# Substitutions in a nanobody against a RelE/ParE family toxin

The target is a type II toxin-antitoxin system RelE/ParE family toxin from Pseudomonadota.

Target sequence: MRRYRVLRHPSVADDLADIAWLIADYAGREIALRKVDEIETVIQELGKVPHKGSLRSEIAHGLRAIPAAGKGVVCFTVDDEHQVVRIVAIGYAGSDWTRVTQNRT

Starting nanobody, numbered sequentially along the chain: EVQLVESGGGTVQPGGSLRLSCEVSGTFFIIVMMGWDRQAPGKQRELVATISRTGRIYYADSVKGRFAISRDKDKNTVYLEMNNLKPEDTAVYYCDVFLLLSPTGRLVDSWGQGTQVTVSS

Structure prediction before any mutation:
């Protein structure tokens, strides 16, 4: 089975940091650890099965979105020629991830 | 890997001052939050102060007005300035960080080995 490489837009680390802080603030550090780990699991699974999620071409060409951790959304594109999944943005609970995604695509 | 090195503990008389430091090193993307916990003998560990990535600060009621937390982003270092120290502040003080590891993006809660603060009456 061929595995795709998972690459991340540089700003994805900031997305995760903001999410981690938000969850820790309202629900505590233990819950934040678990939720971010769930998001990371979804991201890594895309390397094995990259064509998951819903195609959201109305936001950006070729964009896919998949739910994660209940209130999270992982936004990504798939490059079959180079066997790469590109993580564009991660949103959580009411964040304006569609606008953020458009600015990165 | 992340390493936390606390320093600045010691013994002081009541009313004295100490300044704790904690330097964070290793491979990580972002520190989400830094802070200090303490544990006195026979007591549960308690949160003393935190400072977030965006500069939000929390203090426990028992230390408000006497302790000041700050950070140096360039050195990944958090400080705790402790003033007007009281015998009940005697404890082991632990640096605590909440951060995203590089390159995985895993969130971890990490802490140091602690530094002793003793306030003798």

Every structure and effect on binding described here comes from computation, not experiment.

## Around target D14, A17 and D18

Step 1. Is I30K+R53E a favourable change to the nanobody?

Result: No, it is predicted to be strongly unfavourable. In the starting nanobody, I30 rests against target A13, D14 and A17, while R53 forms salt bridges with target D14 and D18. The variant cannot be placed reliably. Glutamate would plausibly repel those aspartates, though the lysine may contribute. The starting sequence remains the working design.

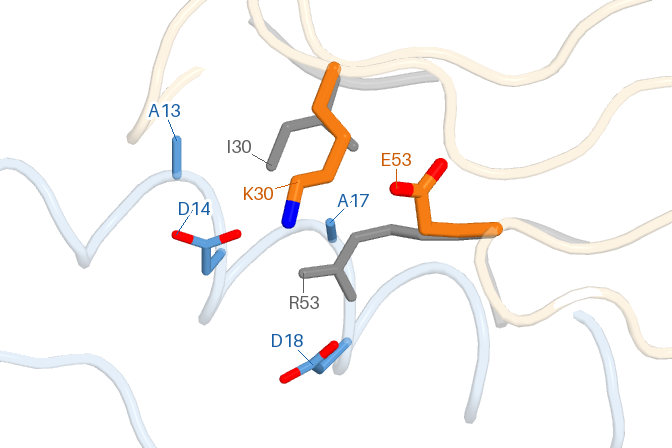
I30K+R53E overlaid on the earlier pose near target A13, D14, A17 and D18, with old side chains gray, new ones orange and target residues blue. Each close-up shows one of several predicted models, with close polar atoms joined by dashes; the text counts only contacts that most of the models share.

Step 2. Is R53H+R106P worth synthesizing for tighter binding?

Result: No, it is expected to bind far worse. No dependable pose emerges. Histidine, shorter and mostly uncharged, probably cannot replace the salt bridges of binder R53. Binder R106 has no stable target contact, but proline could distort its loop, CDR3.

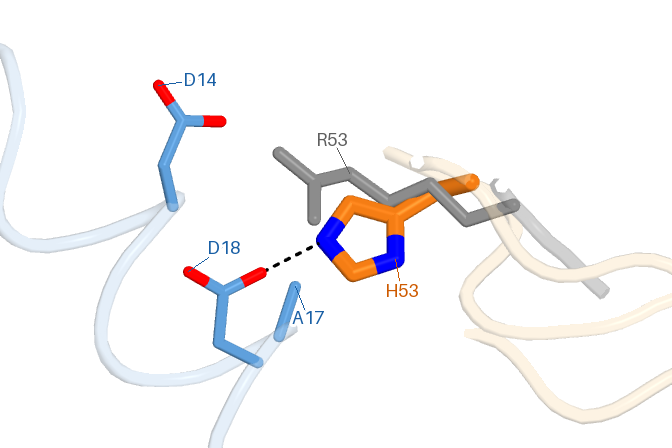
R53H beside target D14, A17 and D18.

Step 3. Does V32M+T104Y+D109Q hold the target more tightly?

Result: Seemingly not; its modelled grip stays similar, and it is not kept. Binder V32 sits against target A17, A20 and W21, whereas M32 meets L16 and A17 in a shifted pose. Binder Y104 reaches target Q44, but position 109 loses its salt bridge to target R29, and binder R53 its bridge to D18. Gains and losses may cancel.

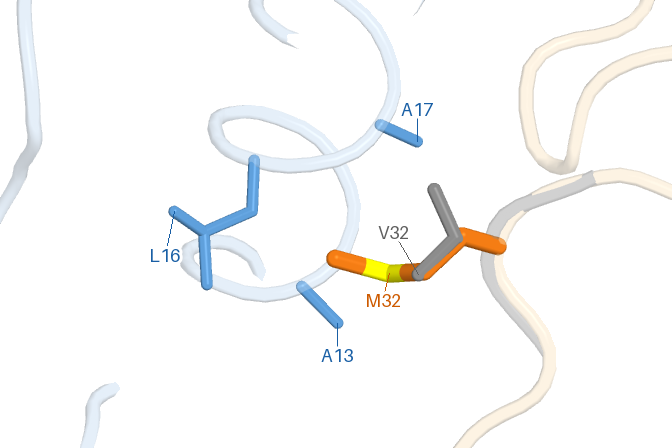
V32M near target A13, L16 and A17, with the old binder overlaid on the new pose.

## Around target W21, D25 and R29

Step 4. Does F98L+T104N retain less affinity than the working design?

Result: No, it is predicted to hold more, and becomes the working design. In CDR3, F98 touches target A20, A24, R29, A32 and L33; the smaller leucine keeps only R29. Binder position 104 merely grazes the target before and after. The contacts do not explain the gain.

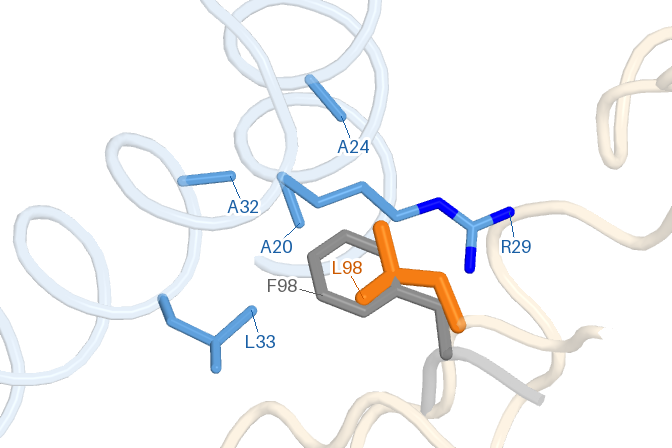
F98L among target A20, A24, R29, A32 and L33.

Step 5. Is R53L+L98G affinity-enhancing, affinity-reducing or neutral?

Result: Sharply affinity-reducing, by prediction. The variant has no trustworthy pose. Leucine at binder 53 cannot form salt bridges with target D14 and D18, and glycine at 98 leaves no side chain to lean on target R29. Either loss could matter.

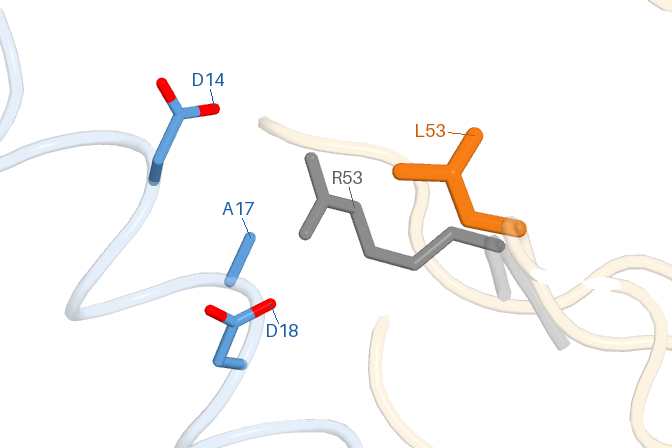
R53L overlaid on the earlier pose beside target D14, A17 and D18.

Step 6. Is R56D+N104T a favourable change?

Result: It is computed to be neutral, and is not adopted. In CDR2, position 56 loses its salt bridge to target D25 but still touches W21, to which binder S52 gains a hydrogen bond. Binder 104 stays peripheral. This salt bridge appears dispensable.

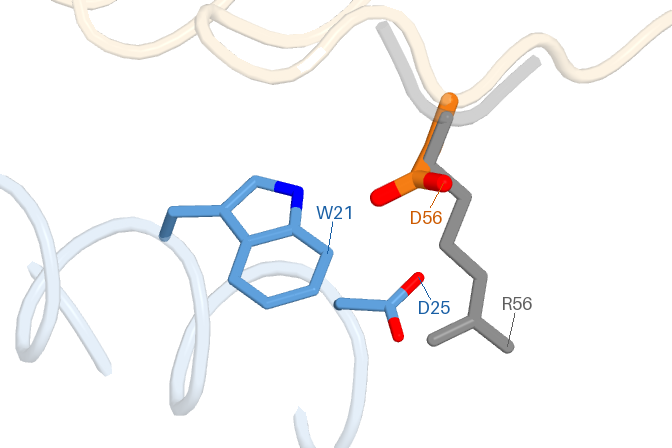
R56D beside target W21 and D25.

Step 7. Is R56S+L98F+N104T worth making for tighter binding?

Result: No, it is predicted to bind worse. Binder S56 keeps target W21 but lacks the bridge to D25, while the restored F98 regains target A24, A32 and L33. Since step 6 tolerates substitutions at 56 and 104, phenylalanine is the likeliest cause, though it is not tested alone. Broader contact need not mean a better fit.

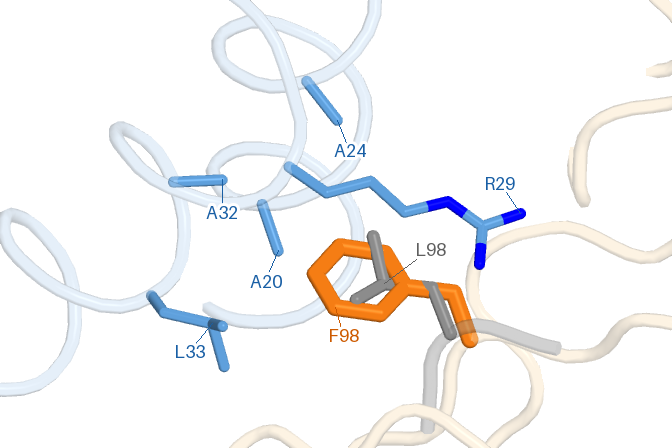
L98F among target A20, A24, R29, A32 and L33.

Step 8. Does V32L+L98F grip the target more tightly?

Result: Seemingly not; its modelled grip loosens greatly. Binder L32 trades target A20 and W21 for L16, and F98 meets target A20 and L33 instead of R29. The pose shifts, and the salt bridges from binder R53 to target D18 and binder R56 to target D25 disappear. The resemblance to step 3 suggests that a larger residue at 32 displaces the nanobody along the helix.

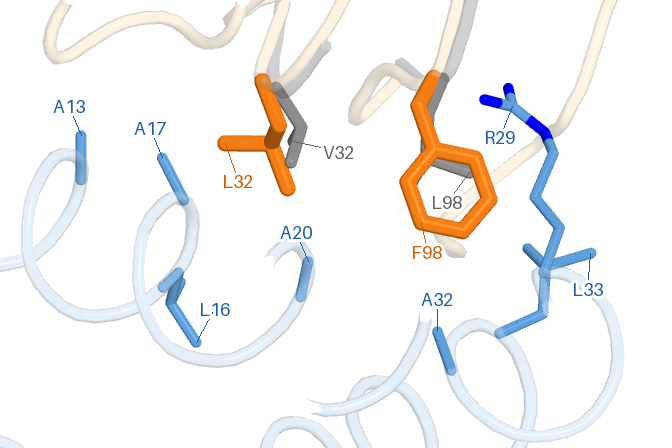
V32L+L98F near target A13, L16, A17, A20, R29, A32 and L33, with the old binder overlaid on the new pose.

Step 9. Does M33A+S52G+R56D+G105S retain less affinity than the working design?

Result: No, predicted affinity is about the same, and the working design stands. Binder A33 loses target R29, G52 only brushes target W21, and S105 remains marginal. Binder D56 gives up the bridge to target D25 but hydrogen-bonds to W21, perhaps offsetting the reduced packing.

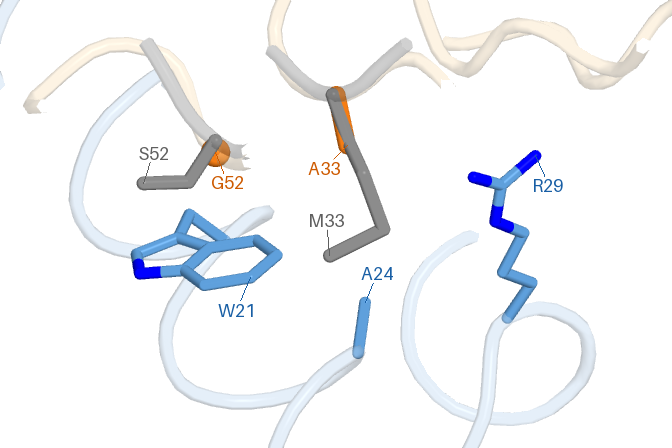
M33A+S52G near target W21, A24 and R29.

Step 10. Should M33E+Y58K be classed as affinity-enhancing, affinity-reducing or neutral?

Result: Affinity-enhancing, as computed, and both substitutions are carried forward. In CDR1, M33 simply lies against target W21 and R29; glutamate hydrogen-bonds to the former and forms a salt bridge with the latter. Binder 58, previously without a steady contact, takes over from R56 in pairing with target D25. Both new charges complement the target, so either may help.

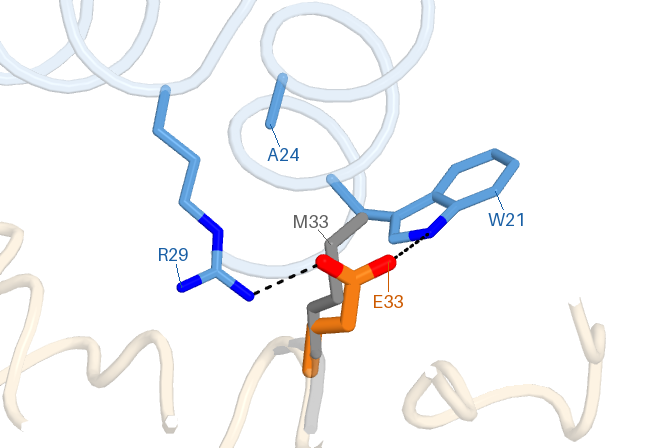
M33E near target W21, A24 and R29.

## From target R8 and A13 across to R29

Step 11. Would T54P+D96Q+G105W+D109E be favourable for binding?

Result: Yes, it is predicted to be favourable, and becomes the working design. Binder G105 scarcely reaches the target, whereas tryptophan lies against target R8 and A13. Binder P54 adds contact with target W21. At target R29, binder Q96 replaces a salt bridge with a hydrogen bond, and E109 preserves its charge pairing. The added packing plausibly helps, but no substitution is isolated.

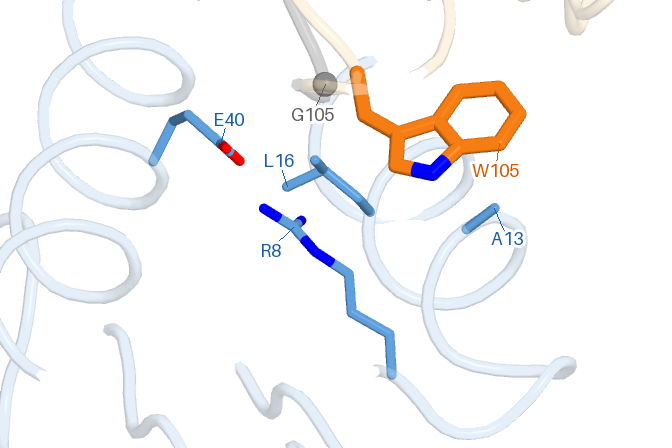
G105W near target R8, A13, L16 and E40.

Step 12. Is R56D+L99A+S102L worth synthesizing if the goal is tighter binding?

Result: Yes, likely worth it: predicted binding improves, and all three join the working design. Binder L102 touches target A13, where serine had no lasting contact, and binder W105 extends to target V12. Binder D56 loses the bridge to target D25, while position 99 stays out of contact. Wider nonpolar coverage of the helix may explain the gain.

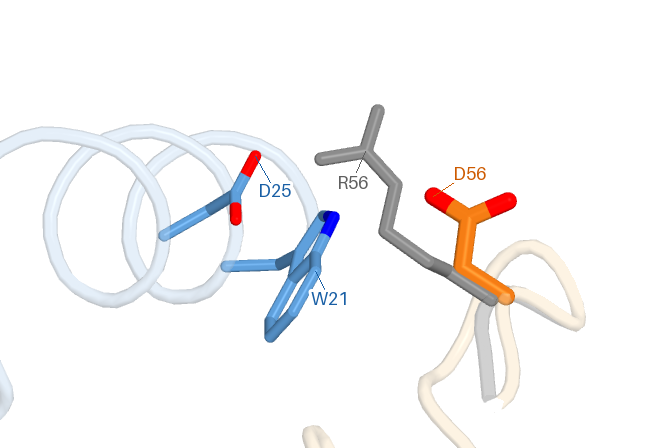
R56D near target W21 and D25.

## The nonpolar face from target L16 to V36

Step 13. Does V32I+V97I+L100E+L107D hold on more tightly?

Result: Seemingly not; its computed grip is far looser. In the working design, L100 covers target L16 and A17, and L107 covers target A20, A32, L33 and V36. The variant finds no reliable placement. Burying carboxylates against this nonpolar surface is probably costly, although the isoleucines could also interfere.

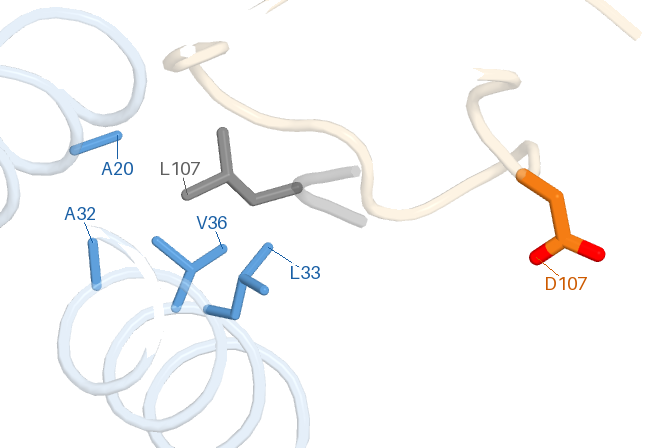
L107D overlaid on the earlier pose among target A20, A32, L33 and V36.

Step 14. Does S52T+V97L+L98G+L100F retain less affinity than the working design?

Result: Yes, far less is predicted. The pose is too uncertain to assign new contacts. Glycine removes the binder side chain resting on target R29 and may loosen CDR3, while phenylalanine may crowd target L16 and A17. The substitutions at 52 and 97 cannot be cleared.

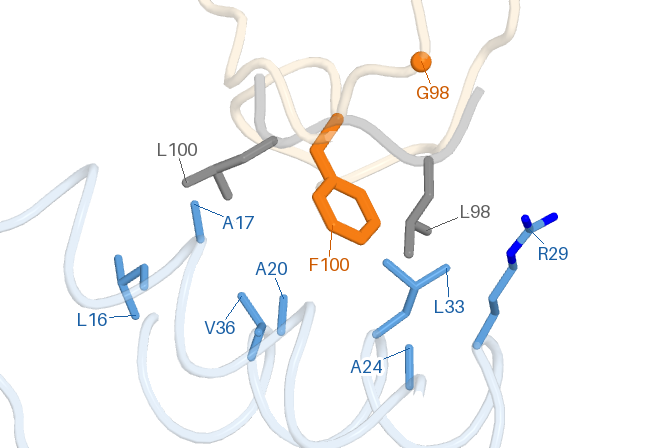
L98G+L100F near target L16, A17, A20, A24, R29, L33 and V36.

Step 15. Does S52D+L107I enhance affinity, reduce it or leave it unchanged?

Result: It reduces predicted affinity. Binder D52 adds a hydrogen bond to target W21 but brings a negative charge close to target D25. Binder I107 keeps target A20, L33 and V36 while losing A32. Repulsion, a poorer fit or both may be responsible.

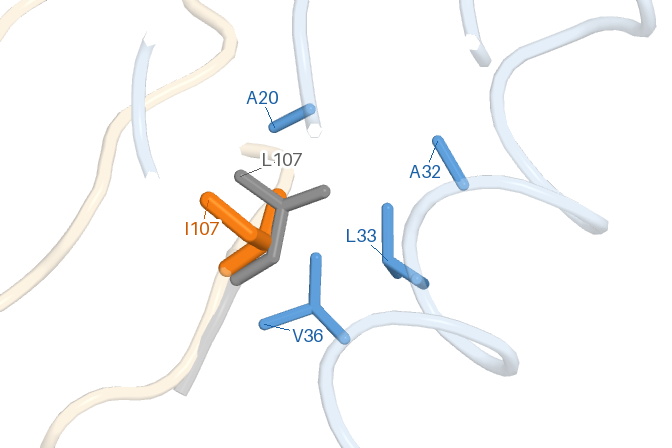
L107I among target A20, A32, L33 and V36.

Step 16. Is E33D+S52R+L98I+L100M a favourable change?

Result: No, it is modelled as highly unfavourable. Without a credible pose, explanations are tentative. The shorter binder D33 may struggle to reach target R29, arginine at 52 may crowd target W21, and replacing the leucines may disturb CDR3 packing.

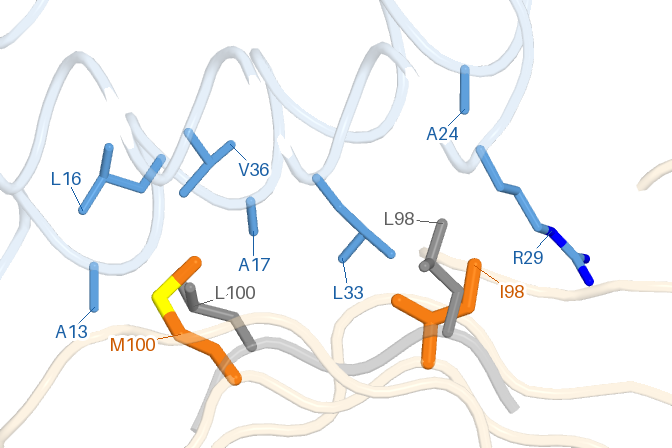
L98I+L100M near target A13, L16, A17, A24, R29, L33 and V36.

## The whole interface

The best design comes from step 12 and is predicted to bind far better than the start. It carries M33E+T54P+R56D+Y58K+D96Q+F98L+L99A+S102L+T104N+G105W+D109E.

Final sequence: EVQLVESGGGTVQPGGSLRLSCEVSGTFFIIVEMGWDRQAPGKQRELVATISRPGDIKYADSVKGRFAISRDKDKNTVYLEMNNLKPEDTAVYYCQVLALLLPNWRLVESWGQGTQVTVSS

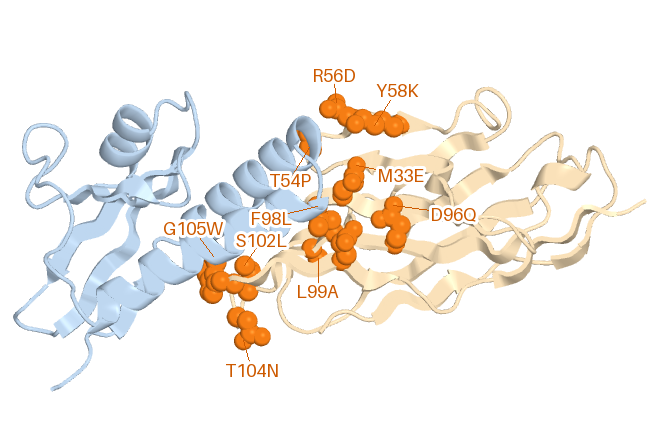
The final complex, with the target pale blue, the binder pale orange and side chains that differ from the start as orange spheres.

The predictions favour matched charges: binder R53 against target D14 and D18, binder K58 against target D25, and binder E33 and E109, with polar Q96, around target R29. A positive charge at binder 56 appears unnecessary.

They also favour closely fitted packing on the target's helices. On the binder, that means a compact valine at 32, leucines at 98, 100 and 107, small S52 and P54 beside target W21, and hydrophobic L102 and W105 near target A13.

Because the substitutions come in groups, these individual preferences are inferences. With that caution, the predictions argue against replacing binder R53, enlarging 32, putting glycine or phenylalanine at 98, placing charge or bulk at 52, and introducing acidic side chains at 100 and 107.